The starting design, an 84-residue minibinder, lay with its first helix against the large ribosomal subunit protein uL22 of Rhodospirillum centenum and its second strand paired with a target strand. All structures and changes in binding were predictions, not measurements.

Target sequence: MGKPAAERRLSENEAQAFARLIRSSPRKLNLVAQLIRGKAAGEALALLTFSKRRVAGEVKKVLQSAIANAENNHQLDVDRLYVSHATVGRALVMKRFHARARGRGARVEKWFSNLTVVVRERADEPVQEAAE

Starting design: HEEDLPEEELMVKIAEALRELFGLAKTDEELREIIRELNEYFEERGVPFHAEIEGEYIIINGNVVYETLKLIREFIEIMKKRYQ

Binder Ile58 and Ile60 made backbone hydrogen bonds along target Ala91, Val93 and Lys95. The helix covered target Leu92, Met94 and Phe112, while binder Asp28 formed a salt bridge with target Arg90. Each variant was made from, and compared with, the best design so far, termed the reference.

## Variant 1

Met11Glu+Gly62Leu replaced a helix methionine lying against target Met94, Lys110 and Phe112, and a strand glycine with little contact. The pair outperformed the start in silico and became the reference. Glu11 formed salt bridges with target Arg96 and Lys110, while Leu62 met target Met94 and made backbone hydrogen bonds with Lys95 and Phe97. Charge complementarity, longer strand pairing or both may have helped.

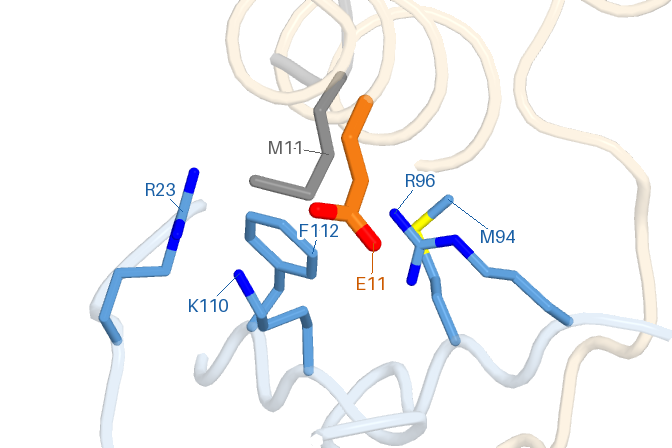
Met11Glu beside target Arg96 and Lys110, with the old side chain gray, the new one orange and target residues blue. Each close-up shows one of several predicted models, with close polar atoms joined by dashes; the discussion ignores those that don't recur across predictions.

## Variant 2

Tyr57Trp+Ile60Val altered the pairing strand, where Tyr57 touched target Pro26, Ala91, Val93 and Trp111, and Ile60 touched target Met94. In silico, it underperformed the reference by a wide margin. The binder could not be placed reliably, leaving no contacts to explain the loss.

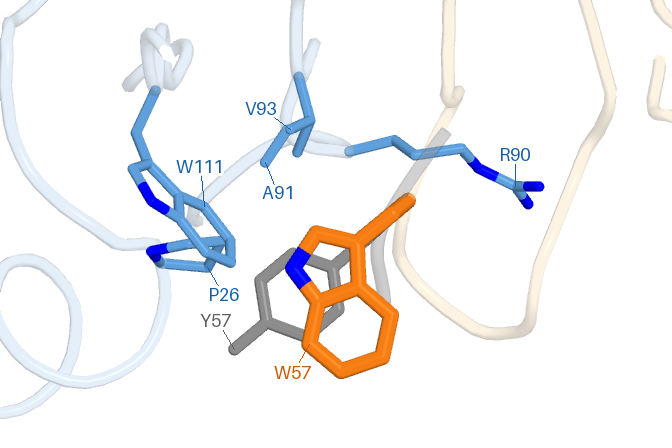
Tyr57Trp with target Pro26, Val93 and Trp111.

## Variant 3

Tyr57Gln+Val64Tyr changed the same tyrosine and a loop valine resting on target Arg96. Predicted binding was comparable, and the reference stood. Gln57 kept the tyrosine's partners except target Pro26, and Tyr64 made no stable contact, suggesting that position 57 did not require a ring.

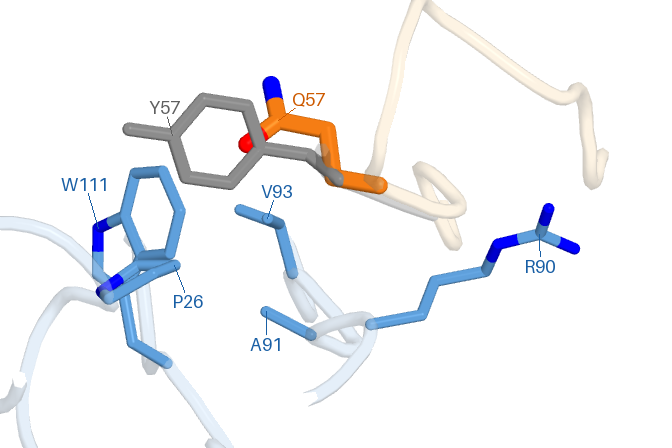
Tyr57Gln with target Ala91, Val93 and Trp111.

## Variant 4

Arg19Ile+Phe49His removed a helix arginine that hydrogen-bonded to the target backbone at Arg20, Arg90 and Phe112, and a first-strand phenylalanine that grazed target Phe97. The variant underperformed severely in silico. Ile19 touched target Arg20 and Leu92 without those bonds, and His49 remained peripheral. Either substitution could have been responsible.

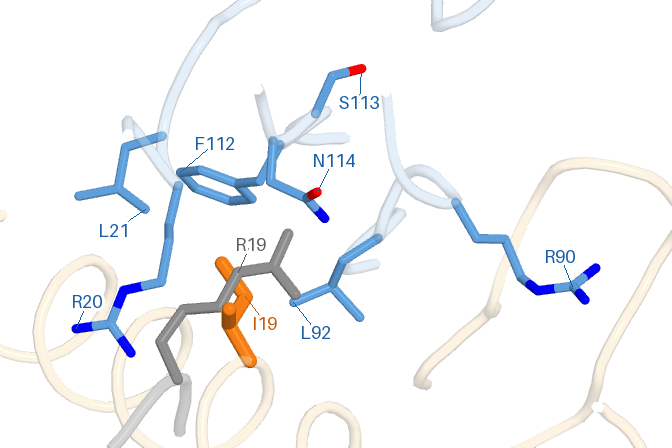
Arg19Ile with target Arg20, Arg90 and Phe112.

## Variant 5

Asn63Asp changed a loop residue that only brushed target Phe97. It slightly outperformed the reference in silico and was carried forward. Asp63 gained a backbone hydrogen bond to target Arg96, and its negative charge plausibly suited this basic stretch.

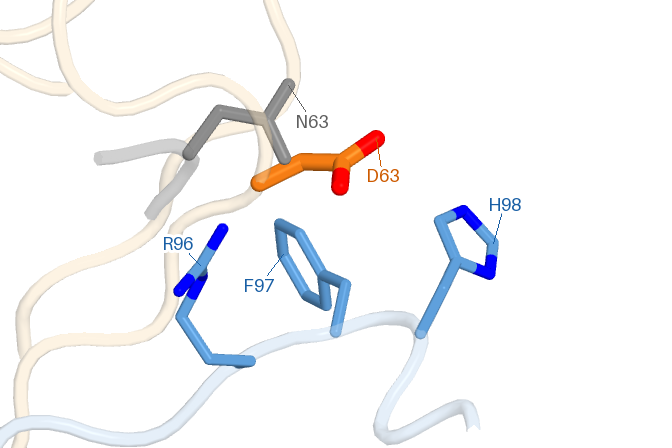
Asn63Asp with target Arg96, Phe97 and His98.

## Variant 6

Arg19Tyr+Asn61Trp replaced the backbone-binding arginine and a strand asparagine touching target Phe97. The computed result was level with the reference, and neither was kept. Tyr19 hydrogen-bonded to target Asn114 and the Phe112 backbone, while Trp61 spread across target Lys95, Arg96 and Phe97. These contacts may have offset those lost.

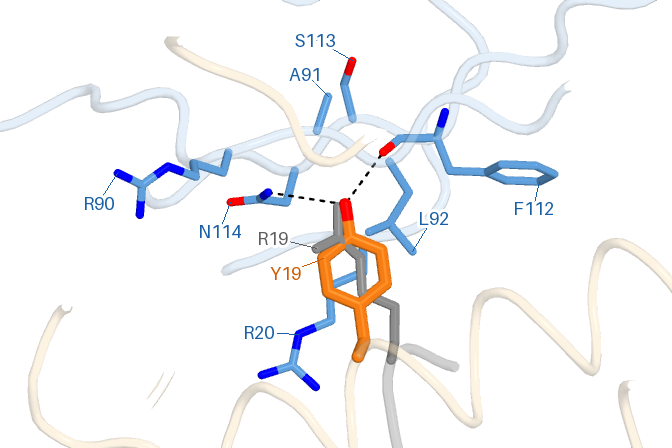
Arg19Tyr with target Leu92, Phe112 and Asn114.

## Variant 7

Arg19Ile, now alone, again removed the arginine's bonds to the target backbone. It roughly matched the reference in silico and was not adopted. Ile19 lay against target Arg20, Leu21 and Leu92, so nonpolar packing apparently compensated. This implicated Phe49His, or the combination, in the loss in variant 4, although that design also lacked Asp63.

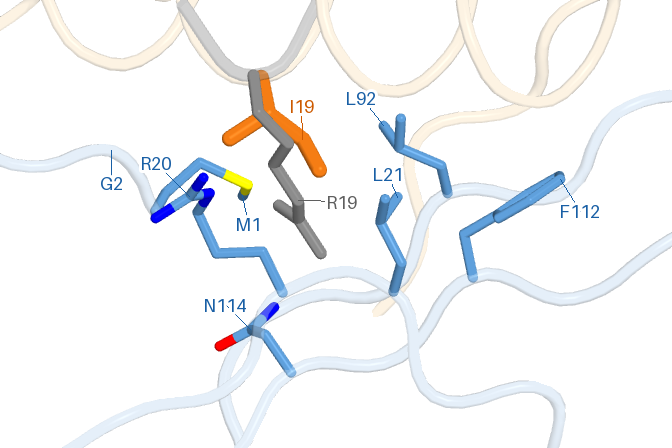
Arg19Ile with target Arg20, Leu21 and Leu92.

## Variant 8

Arg19Val+Ile59Phe shortened the same arginine and enlarged a strand residue touching target Val93 and Lys95. Modelled binding hardly moved, leaving the reference in place. Val19 retained only target Arg20, and Phe59 only target Val93. New salt bridges from binder Glu7, Glu8 and Glu11 to target Arg107 perhaps made up the difference.

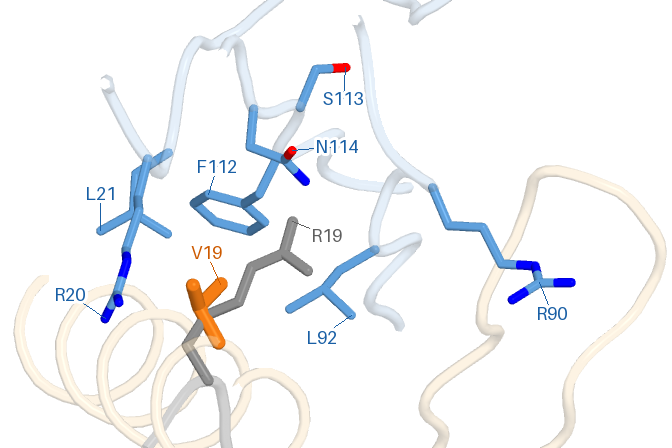
Arg19Val with target Arg20, Leu92 and Phe112.

## Variant 9

Ile58Val trimmed a strand side chain seated against target Arg90 and Leu92. This variant underperformed in silico. Val58 kept the same partners, but binder Gly55 and Glu56 lost their backbone hydrogen bonds to target Arg90 and Ala91. Isoleucine's extra carbon may have helped seat the adjoining loop.

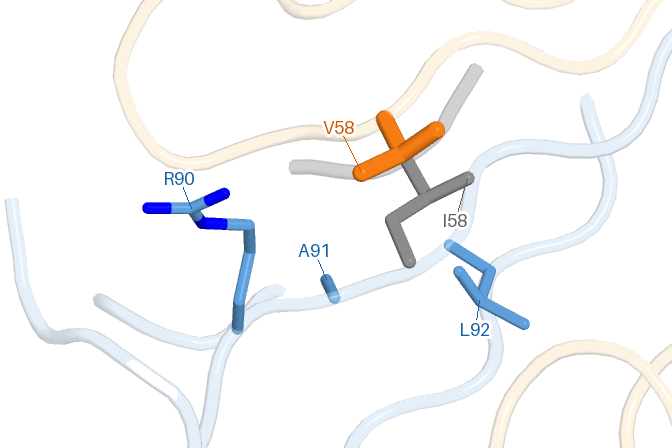
Ile58Val with target Arg90, Ala91 and Leu92.

## Variant 10

Glu20Asn+Ile59Val changed a helix glutamate lacking a stable target partner and the isoleucine on target Val93 and Lys95. The pair outperformed the reference in silico and replaced it. Asn20 hydrogen-bonded to target Arg20, while Val59 preserved the isoleucine's contacts. The new bond was a plausible cause, although neither substitution was tested alone.

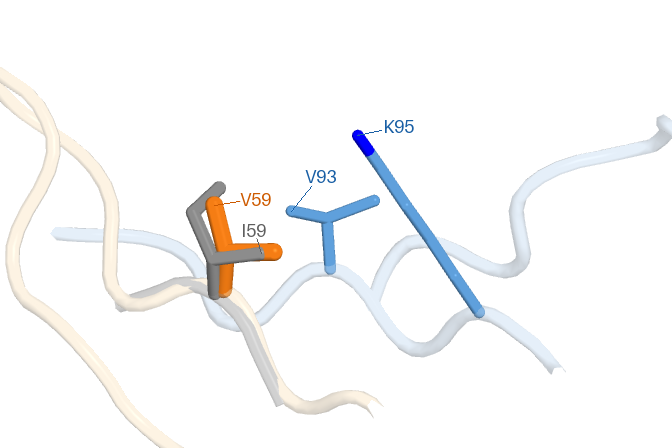
Ile59Val with target Val93 and Lys95.

## Variant 11

Pro48Phe replaced a loop proline resting against target Phe97. In silico, the result underperformed the reference. Phe48 found no lasting contact, and binder Glu11 lost its salt bridge to target Lys110 while gaining one to Arg23. Proline's rigidity may have held the loop in position.

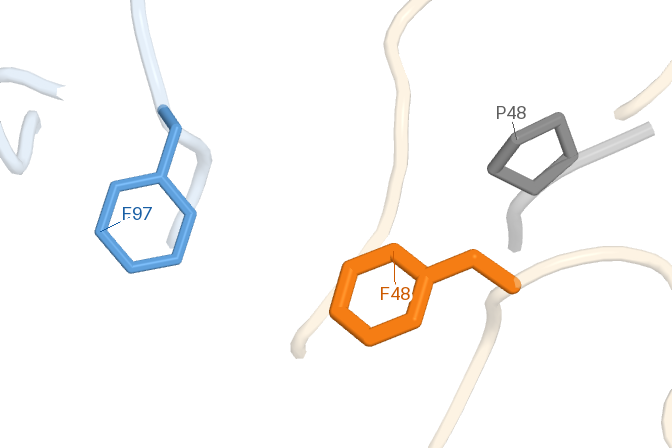
Pro48Phe with target Phe97.

## Variant 12

His50Glu+Ile78Leu altered a first-strand histidine at the edge of target Phe97 and a third-helix isoleucine without persistent target contact. Predicted binding was essentially unchanged, and both were set aside. Neither new residue engaged the target more closely, which probably explained the indifference.

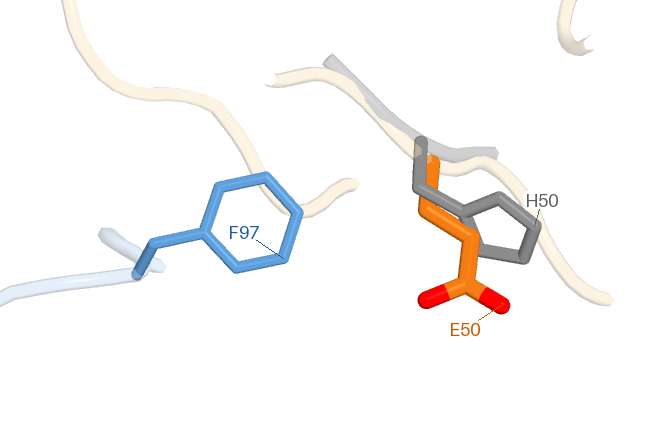
His50Glu with target Phe97.

## Variant 13

Glu11Lys+Asn20Glu reversed the charge facing target Arg96 and Lys110 and replaced the asparagine bonded to target Arg20. It greatly underperformed the reference in silico. Lys11 sat near the similarly charged target Lys110, Glu20 had no stable partner, and binder Glu7 lost its salt bridge to target Arg96. Repulsion probably contributed, but could not be separated from the lost hydrogen bond.

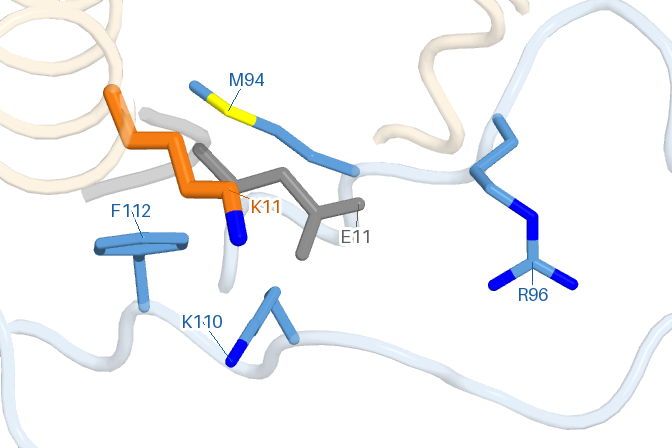
Glu11Lys with target Met94, Arg96 and Lys110.

## Variant 14

Glu7Asp+Ile60Phe changed a helix glutamate paired with target Arg96 and a strand isoleucine bonded to the backbone of target Val93 and Lys95. The variant performed on a par with the reference in silico and was not retained. Both interactions survived, and Phe60 added packing against target Val93 and Met94. Charge and backbone pairing seemed to matter more here than side-chain size.

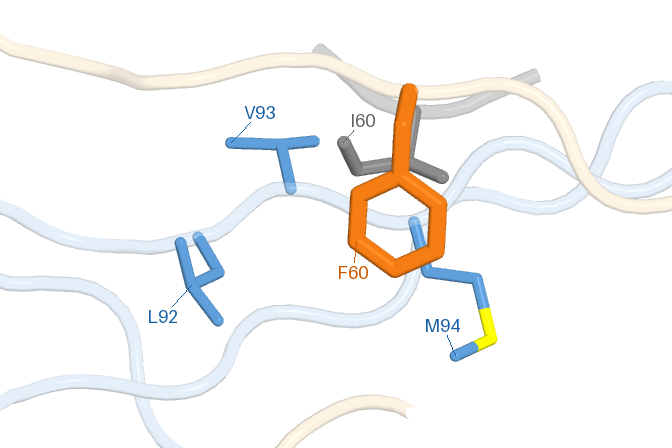
Ile60Phe with target Leu92, Val93 and Met94.

## The final design

Variant 10 was the best overall, carrying Met11Glu+Glu20Asn+Ile59Val+Gly62Leu+Asn63Asp. It far outperformed the start in silico, with an interface predicted at moderate confidence.

Final sequence: HEEDLPEEELEVKIAEALRNLFGLAKTDEELREIIRELNEYFEERGVPFHAEIEGEYIVINLDVVYETLKLIREFIEIMKKRYQ

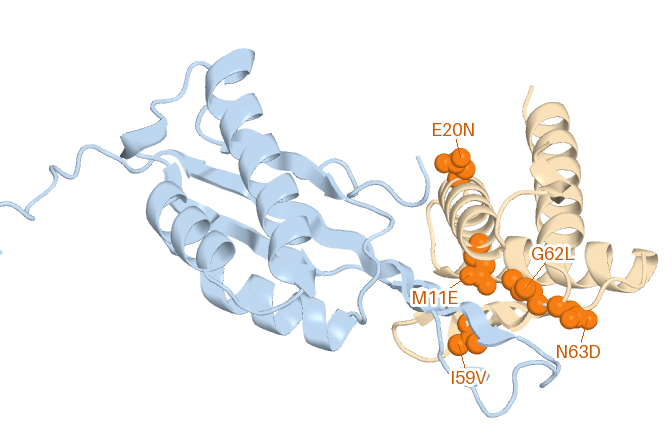
The final complex, with the target pale blue, the binder pale orange and side chains differing from the start as orange spheres.

The predictions favored a binder strand paired with the target backbone from Ala91 to Phe97, with isoleucine at binder position 58, valine at 59 and leucine at 62. They also favored acidic binder residues at 7, 11 and, slightly, 63, around the basic patch of target Arg96 and Lys110. Binder Asn20 supplied a hydrogen bond and Pro48 a loop contact, while position 19 accepted arginine or a nonpolar replacement. Support for positions 11, 20, 59 and 62 came only from paired substitutions.

The models disfavored valine at binder position 58 and phenylalanine at 48. The largest predicted losses followed Tyr57Trp+Ile60Val, Arg19Ile+Phe49His and Glu11Lys+Asn20Glu, the last suggesting that positive charge is best kept away from the target's basic patch.